How does a small protein grip a surface where oily side chains lie among exposed backbone groups and acidic residues? Nonpolar atoms favor being covered, but a polar group that gives up its water needs a new hydrogen-bond partner. This is the problem posed by our target, a RelE/ParE family toxin from a type II toxin-antitoxin system of Enorma sp.

Target sequence: MAYSVTRSAEFTGQLSQTVEYVHGTLCSPRAAKAIVDELERQIRLVSEHPLWFPIDQRMSDIFGMDIHRISIRSYVAYYLVSDVSQTVHLITFRHQSQDISTYESFDSYES

The starting design is a helical minibinder of 87 residues: DALDEAERKILRNQLRLYESGMKEHIEESRQQKLAELEELEAELAREPDSPEAREKRRRIERLRRILALYPDVEDPEEAERILRARQ

A model of the two together, with the target as the first chain:
């Protein structure tokens, strides 16, 4: 049974920013397309096999929840799973070189 | 009373997920950790002197600390107050 896959606004914005950067700034439209095509393929896979991808322990520690990781070329997509709602929720899309301290930018309560 | 930085990150990130409409994911994760805690407590009660008992006690303590950090998503104003007080 396939799980529904949803994307947070932050994931969508991060993906759009990445695609615009690769396509426009790096002048690499084939690489931009490859990122999108691979992401769409992995979305279909995770929809049918929500636990296929490993739990990322560092991300899970800073959320206090199980967070799964998908590698997409030099980028990473992170997601949550709900068995109750049968949903996979994509929460962030980042370059693999970014460390976990960048998640402090999600916290508007401190500013 | 005061949360350390790692604990503040957990609360902060779970509140962000709550505000994104992920309340059911947070509650499901909490129930999974409660179930793990209960299982470890039962295992430890059955074999309190096993070679693994010290590890199980450490894991129980970590789970209790993590569970205490889950925000009261039924009262998000209290959670925001806690985060602001720690600035």
């Amino acid at each position: 049974m396939a799980y529904s896959v949803t994307r947070s606004a932050e994931f969508t914005g991060q993906l759009s920013q990445t695609v615009e950067y690769v396509h426009g700034t790096l002048c690499s439209p084939r690489a931009a397309k490859a990122i999108v095509d691979e992401l769409e393929r992995q979305i279909r896979l995770v929809s049918e096999h929500p636990l296929w991808f490993p739990i990322d322990q560092r991300m899970s520690d800073i959320f206090g929840m199980d967070i799964h990781r998908i590698s997409i070329r030099s980028y990473v997509a992170y997601y949550l799973v709900s068995d109750v709602s049968q949903t996979v929720h994509l929460i962030t899309f980042r370059h693999q070189s970014q460390d976990i301290s960048t998640y402090e930018s999600f916290d508007s309560y401190e500013s | 009373d005061a949360l350390d930085e790692a604990e503040r990150k957990i609360l902060r990130n779970q509140l962000r997920l709550y505000e994104s409409g992920m309340k059911e994911h947070i509650e499901e994760s909490r129930q999974q950790k409660l179930a793990e805690l209960e299982e470890l407590e039962a295992e430890l009660a059955r074999e309190p002197d096993s070679p693994e008992a010290r590890e199980k006690r450490r894991r129980i303590e970590r789970l209790r600390r993590i569970l205490a950090l889950y925000p009261d998503v039924e009262d998000p104003e209290e959670a925001e107050r806690i985060l602001r007080a720690r600035q």

All structures and binding effects here come from computation, not measurement.

In the starting model, the binder's first helix lies against target Ile62, Phe63, Gly64 and Met65, while its second helix reaches the target stretch from Leu80 to Val84. Each step mutates the parent sequence, meaning the best binder so far, and is compared with it. Mutated positions always belong to the binder.

## Step 1: K33G, E80D, L83F

Lys33 in helix 2 grazes target Gly64, Met65 and Asp66. In helix 4, Glu80 hydrogen-bonds to target Tyr109, and Leu83 has no steady contact. Does the K33G, E80D, L83F variant lose affinity?

Prediction: Yes, a great deal, and no reliable binding arrangement emerges. Glycine may loosen the helix and aspartate may not reach the tyrosine, but their effects cannot be separated.

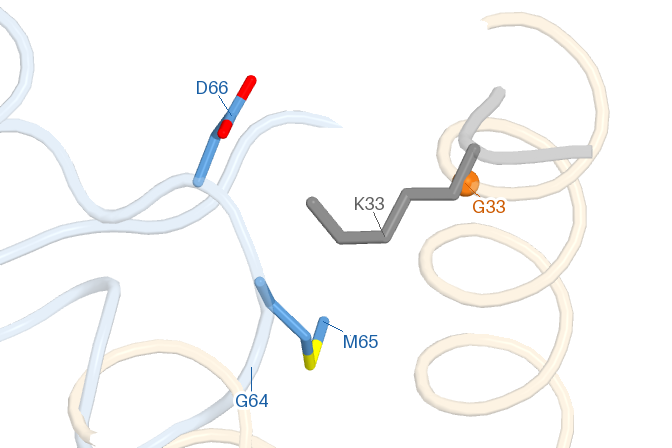
K33G overlaid on the parent's pose near target Gly64, Met65 and Asp66, with the old side chain gray, the new residue orange and target residues blue. In every panel, a dashed line is a polar contact in that particular model; the text follows the consensus of the predictions, so the two can differ.

## Step 2: Q14I

Gln14 in helix 1 hydrogen-bonds to the backbone of target Phe63 and rests against target Met65. If we make Q14I, do we lose affinity?

Prediction: Yes, affinity falls, and the binder's placement becomes uncertain. Isoleucine's side chain cannot donate a hydrogen bond, which probably leaves the target backbone without a partner.

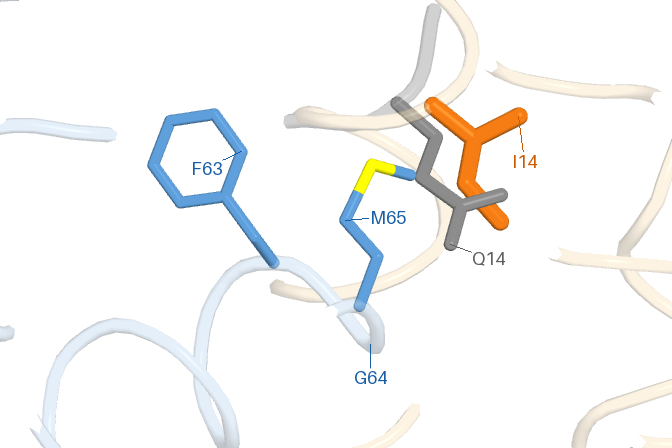
Q14I beside target Phe63, Gly64 and Met65.

## Step 3: R12H, Q14I, L17W

Flanking Gln14 in helix 1, Arg12 forms a salt bridge with target Glu110, and Leu17 nestles against target Phe63, Met65 and Leu80. How does a binder with R12H, Q14I and L17W compare with the parent sequence?

Prediction: It probably underperforms by a wide margin, with no dependable pose. Beyond the cost of Q14I, histidine may forfeit the salt bridge and tryptophan may crowd the nonpolar patch.

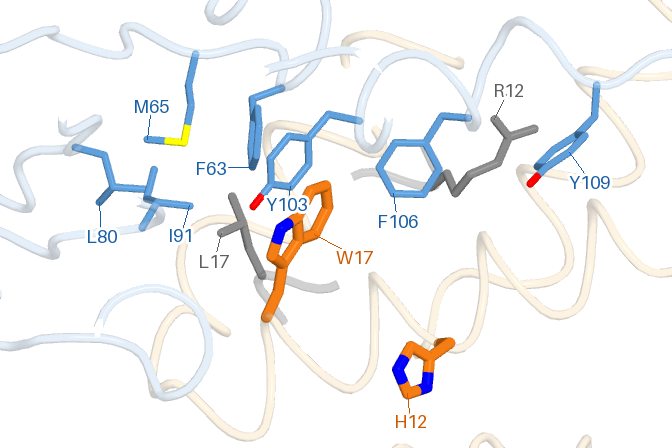
L17W and R12H, with target residues including Phe63, Met65, Leu80 and Tyr109.

## Step 4: I10V

Ile10 in helix 1 lies against target Ile62, Phe63 and Gly64. Would I10V bind any differently from the parent sequence?

Prediction: Yes, much more weakly, and the model cannot place it with confidence. Valine is one carbon smaller, so the starting interface may have little packing to spare.

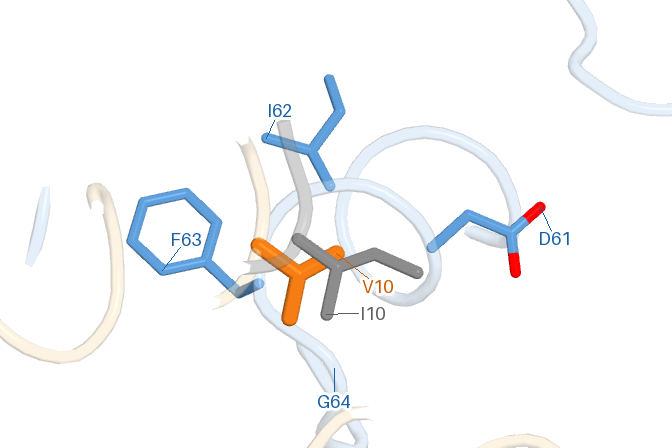
I10V beside target Asp61 through Gly64.

## Step 5: I10V, M22L, H25F

Met22, in the loop after helix 1, touches target His89, while His25 in helix 2 meets target Leu80, Val81 and Ser82. Does a variant combining M22L and H25F with I10V lose affinity?

Prediction: No, it gains a great deal and becomes the parent sequence. Val10 touches target Phe63 and Gly64, and Leu22 stays on target His89. Phe25 keeps the histidine's partners and adds target Thr87 and His89, while binder Ile66 now meets target Gly64.

Since I10V alone is unfavorable, the gain probably depends on M22L, H25F or both. A larger, less polar ring plausibly covers the target's strands better, though no variant isolates it.

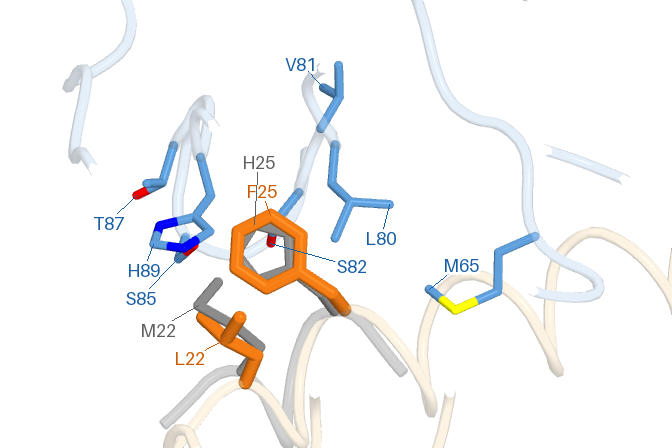
H25F and M22L, with target residues including Leu80, Val81, Ser82, Thr87 and His89.

## Step 6: Q14I, E55R, D72L

Gln14 still bonds to the backbone of target Phe63, whereas Glu55 in helix 3 and Asp72 in a loop have no steady target partners. If we make Q14I, E55R and D72L, do we lose affinity?

Prediction: Yes, affinity falls. The binder sits differently, with Ile14 against target Phe106 and the other two still uninvolved. Losing the backbone bond is a likely contributor, as in step 2.

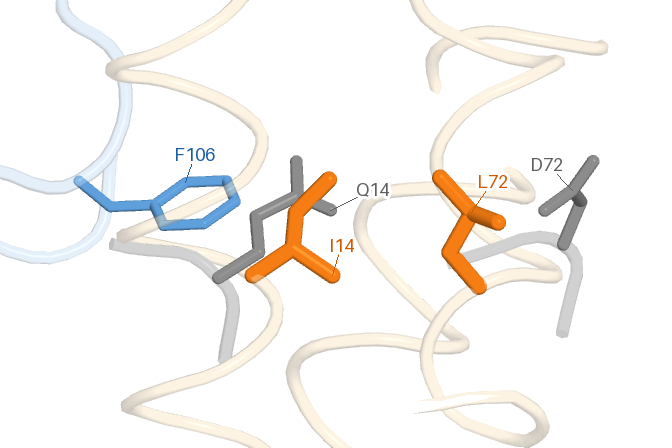
Q14I and D72L with target Phe106, the parent overlaid on the variant's pose.

## Step 7: R16W

Arg16 in helix 1 leans on target Tyr103 and Phe106. How does R16W compare with the parent sequence?

Prediction: It probably falls far short, and no convincing complex forms. Aromatic neighbors do not guarantee room for another ring, and rigid tryptophan may not fit where flexible arginine does.

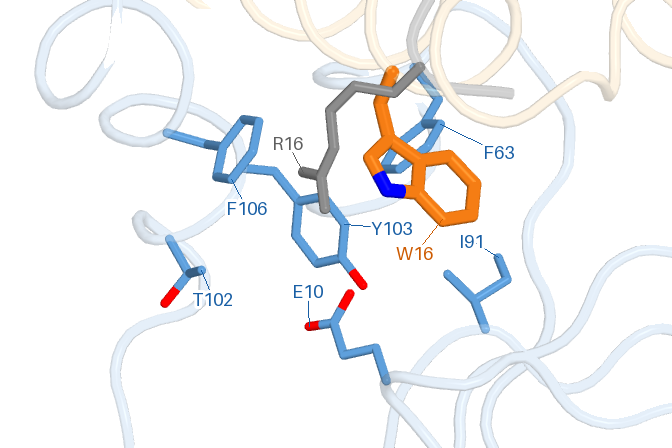
R16W overlaid on the parent's pose, with target residues including Tyr103 and Phe106.

## Step 8: K9A, R16T

In helix 1, Lys9 lies against target Glu104, and Arg16 against the same two target rings. Would K9A with R16T bind any differently from the parent sequence?

Prediction: Yes, far more weakly, with no well-defined pose. Both mutations shorten a side chain and remove a positive charge near an acidic target segment, so reach or attraction may be lost.

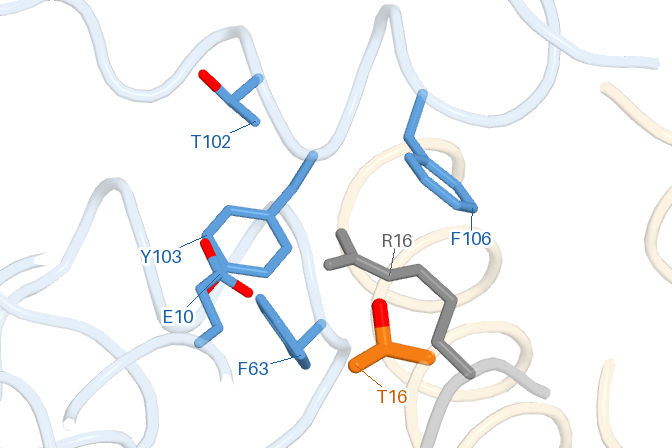
R16T overlaid on the parent's pose, with target residues including Phe63, Tyr103 and Phe106.

## Step 9: E24R, R84A

Glu24 in helix 2 only brushes target Ser82 and Ser85, and Arg84 in helix 4 has no lasting contact. Does the E24R, R84A variant lose affinity?

Prediction: Yes, the loss is large, and the binding arrangement is unresolved. Such sparse contacts do not explain the result.

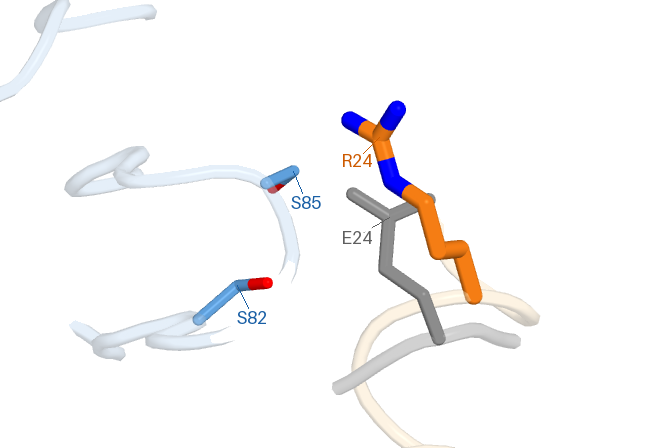
E24R near target Ser82 and Ser85.

## Step 10: L22A, I26F

Loop residue Leu22 touches target His89, and Ile26 in helix 2 touches target Met65. If we make L22A and I26F, do we lose affinity?

Prediction: Yes, affinity falls sharply, leaving no trustworthy pose. Alanine may open a gap while phenylalanine overfills its space, and either could spoil the fit.

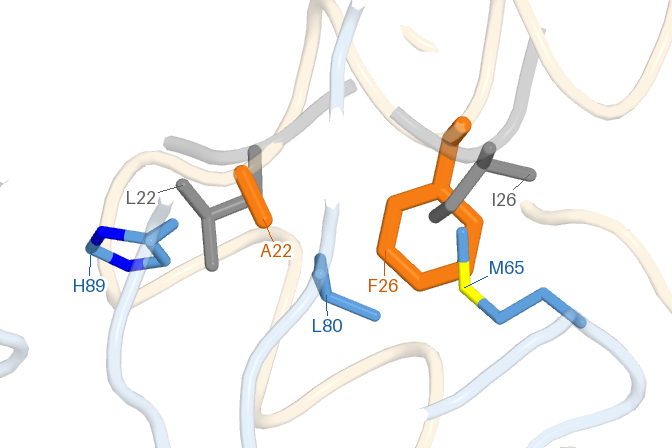
I26F and L22A with target Met65, Leu80 and His89.

## Step 11: V10I, N13H, E28V

In helix 1, Val10 touches target Phe63 and Gly64, and Asn13 hydrogen-bonds to the backbone of target Ile62. Glu28 in helix 2 bonds to target Ser82 and the backbone of target Asp83 and Val84, despite that aspartate's like charge. How does a binder with V10I, N13H and E28V compare with the parent sequence?

Prediction: It probably performs far worse and cannot be placed reliably. E28V removes a possible repulsion but also the side chain's ability to hydrogen-bond, which may cost more. The other mutations may contribute too.

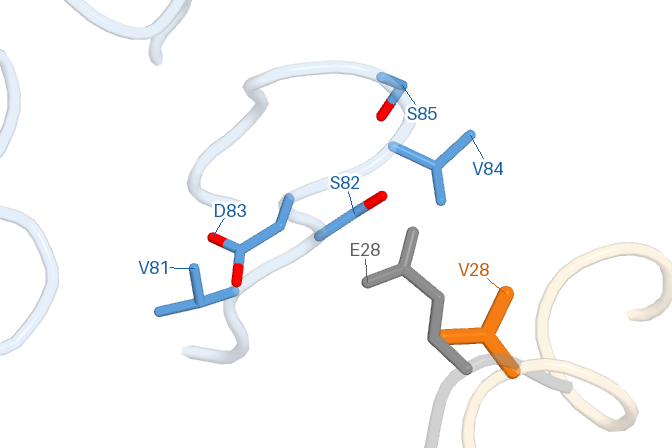
E28V overlaid on the parent's pose beside target Val81 through Ser85.

## Step 12: Q14W, R84K

Gln14 pairs its bond to the target Phe63 backbone with a contact to target Met65, while Arg84 has no steady target partner. Would Q14W with R84K bind any differently from the parent sequence?

Prediction: Yes, more strongly, and both mutations are carried forward. Trp14 keeps both of glutamine's interactions, and binder Lys33 replaces binder Tyr70 in bonding to the backbone of target Gly64.

Unlike isoleucine, tryptophan offers a hydrogen-bond donor, its ring NH, along with a broad nonpolar face. That plausibly explains the gain, although a contribution from R84K cannot be excluded.

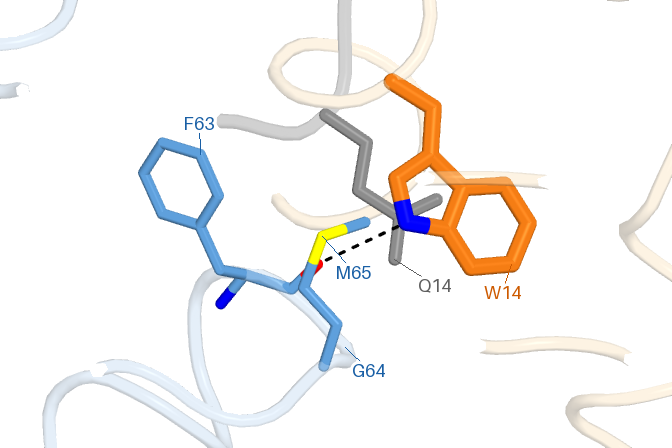
Q14W beside target Phe63, Gly64 and Met65.

## Step 13: D4S, L15A, K23R

Asp4 in the opening loop, Leu15 in helix 1 and Lys23 in helix 2 all lack steady target contacts. Does the D4S, L15A, K23R variant lose affinity?

Prediction: No, affinity is roughly preserved, and the parent sequence stays as it is. The replacements do not engage the target either, though a neutral total can conceal opposing effects.

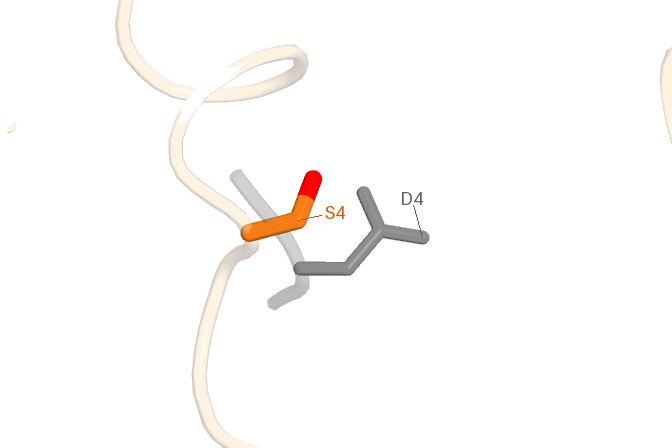
D4S, with no target residue close enough to draw.

## Step 14: S20F

Ser20 in helix 1 makes no consistent contact with the target. If we make S20F, do we lose affinity?

Prediction: Yes, affinity falls steeply. Phe20 reaches target Glu10, Phe63, Ile91 and Tyr103, but the binder shifts. Its Val10 leaves target Phe63 and Gly64, and its Trp14 loses the backbone bond. The new contacts apparently fail to repay what they displace.

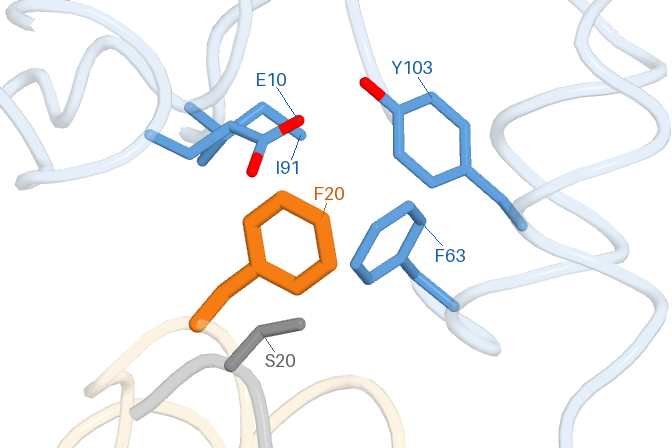
S20F with target Glu10, Phe63, Ile91 and Tyr103, the parent overlaid on the variant's pose.

## Step 15: D4S

Asp4, near the binder's amino terminus, still has no steady target partner. How does D4S alone compare with the parent sequence?

Prediction: It probably outperforms it, and becomes the new parent sequence. Ser4 makes no steady contact either. Elsewhere, binder Arg16 gains target Ser105, binder Val10 loses target Phe63, and binder Glu19 approaches the like-charged target Asp107.

These changes do not clearly explain the gain, though shedding a negative charge might help against an acidic site. L15A or K23R may mask the benefit in step 13.

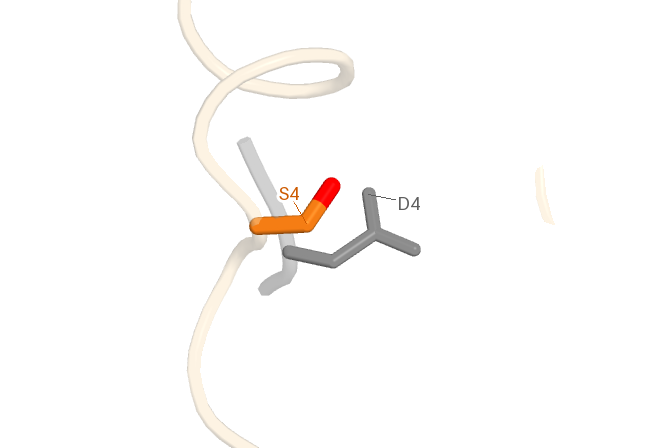
The D4S mutation, with no target residue within drawing range.

## Step 16: W14I, V73A

Trp14 bonds to the backbone of target Phe63 and covers target Gly64 and Met65. Val73, in a loop, has no regular target contact. Would W14I with V73A bind any differently from the parent sequence?

Prediction: Yes, more weakly. Neither new residue holds onto the target, and binder Lys33 and Ile66 lose their links to target Gly64. Binder Asn13 and Tyr70 gain bonds to the target backbone, apparently too little to compensate.

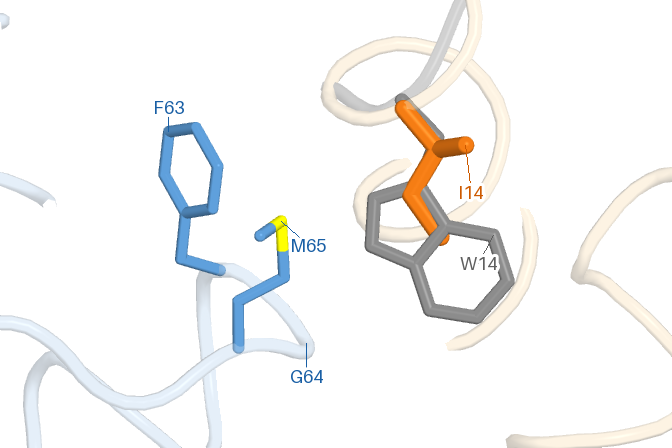
W14I beside target Phe63, Gly64 and Met65.

## Step 17: W14I

The parent's Trp14 still lies along target Phe63, Gly64 and Met65. Does the variant with W14I alone lose affinity?

Prediction: Yes, affinity is lost. Ile14 merely skims those residues. Binder Asn13 and Tyr70 again gain backbone bonds, and binder Lys33 trades target Gly64 for a salt bridge with target Asp66. Isoleucine thus trails both glutamine and tryptophan, suggesting that their shared ability to donate a hydrogen bond matters.

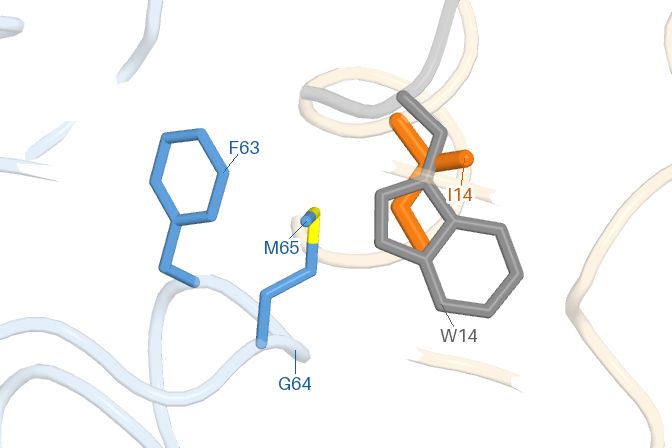
The single mutation W14I with target Phe63, Gly64 and Met65.

## Step 18: V73A

Val73 sits in the loop before helix 4, without a steady target contact. If we make V73A alone, do we lose affinity?

Prediction: Yes, affinity falls greatly. Ala73 has no steady contact either, yet the pose shifts. Binder Val10 leaves target Gly64, and binder Asn13 and Trp14 lose their bonds to the target backbone, although binder Lys9 and Glu28 find new contacts.

Valine may support the binder's own fold. However, the same mutation accompanies a smaller predicted loss in step 16, a difference the contacts leave unexplained.

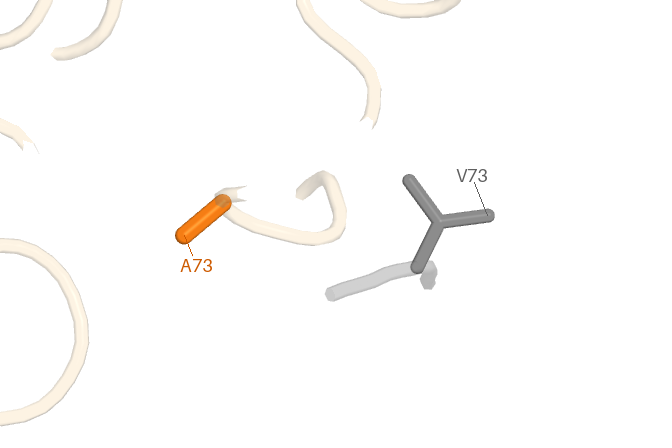
V73A with the parent overlaid on the variant's pose and no target residue close enough to draw.

## Step 19: E24N, E28A

In helix 2, Glu24 now hydrogen-bonds to target Ser85, while Glu28 bonds to target Ser82 and the backbone of target Asp83 and Val84. How does a binder with E24N and E28A compare with the parent sequence?

Prediction: It probably underperforms badly, and its position on the target is uncertain. Alanine cannot sustain the bonds of Glu28, a likely cause that echoes step 11, though neither step isolates this position.

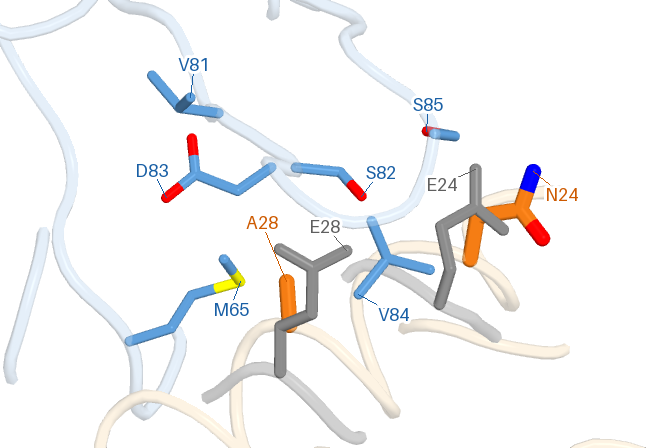
E28A and E24N with target Met65 and Val81 through Ser85.

## What the target asks of a binder

The best design comes from step 15. It carries D4S, I10V, Q14W, M22L, H25F and R84K, and is predicted to bind far better than the starting design, through a confidently modelled interface.

Final sequence: DALSEAERKVLRNWLRLYESGLKEFIEESRQQKLAELEELEAELAREPDSPEAREKRRRIERLRRILALYPDVEDPEEAERILKARQ

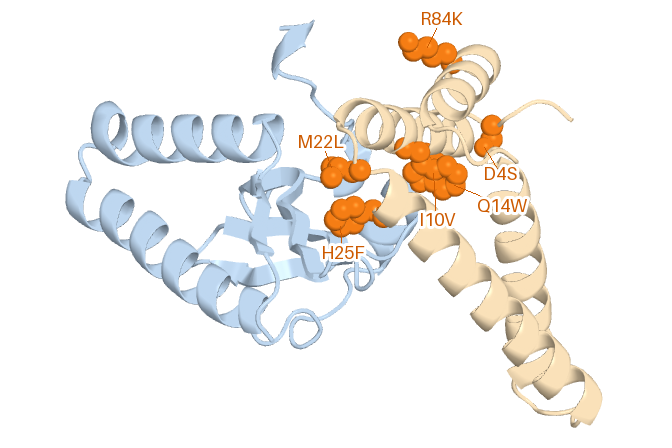
The whole final complex, with the target pale blue, the binder pale orange and side chains that differ from the start as orange spheres.

The predictions favor a binder that satisfies exposed target backbone while covering the nonpolar surface beside it. The clearest case is binder position 14, where a hydrogen-bond donor faces target Phe63, and tryptophan also covers target Gly64 and Met65. Binder Asn13 and Lys33 supply further bonds to this stretch of backbone. At the target's Ser82 to Ser85 turn, the models favor keeping the acceptors on binder Glu24 and Glu28.

The favored packing comes from binder Leu17 on target Phe63, Met65 and Leu80, binder Leu22 on target His89, and binder Phe25 across the target's strands. A long, flexible arginine suits binder position 16. Much of this evidence comes from combined mutations, so individual shares remain uncertain.

The predictions argue against isoleucine at binder position 14, bulky rings at 16 and 20 and, more tentatively, added bulk at 17 and 26 or a nonpolar residue at 28. Away from the interface, they favor serine at binder position 4 and keeping Val73, so a position without target contacts should not be assumed free to change.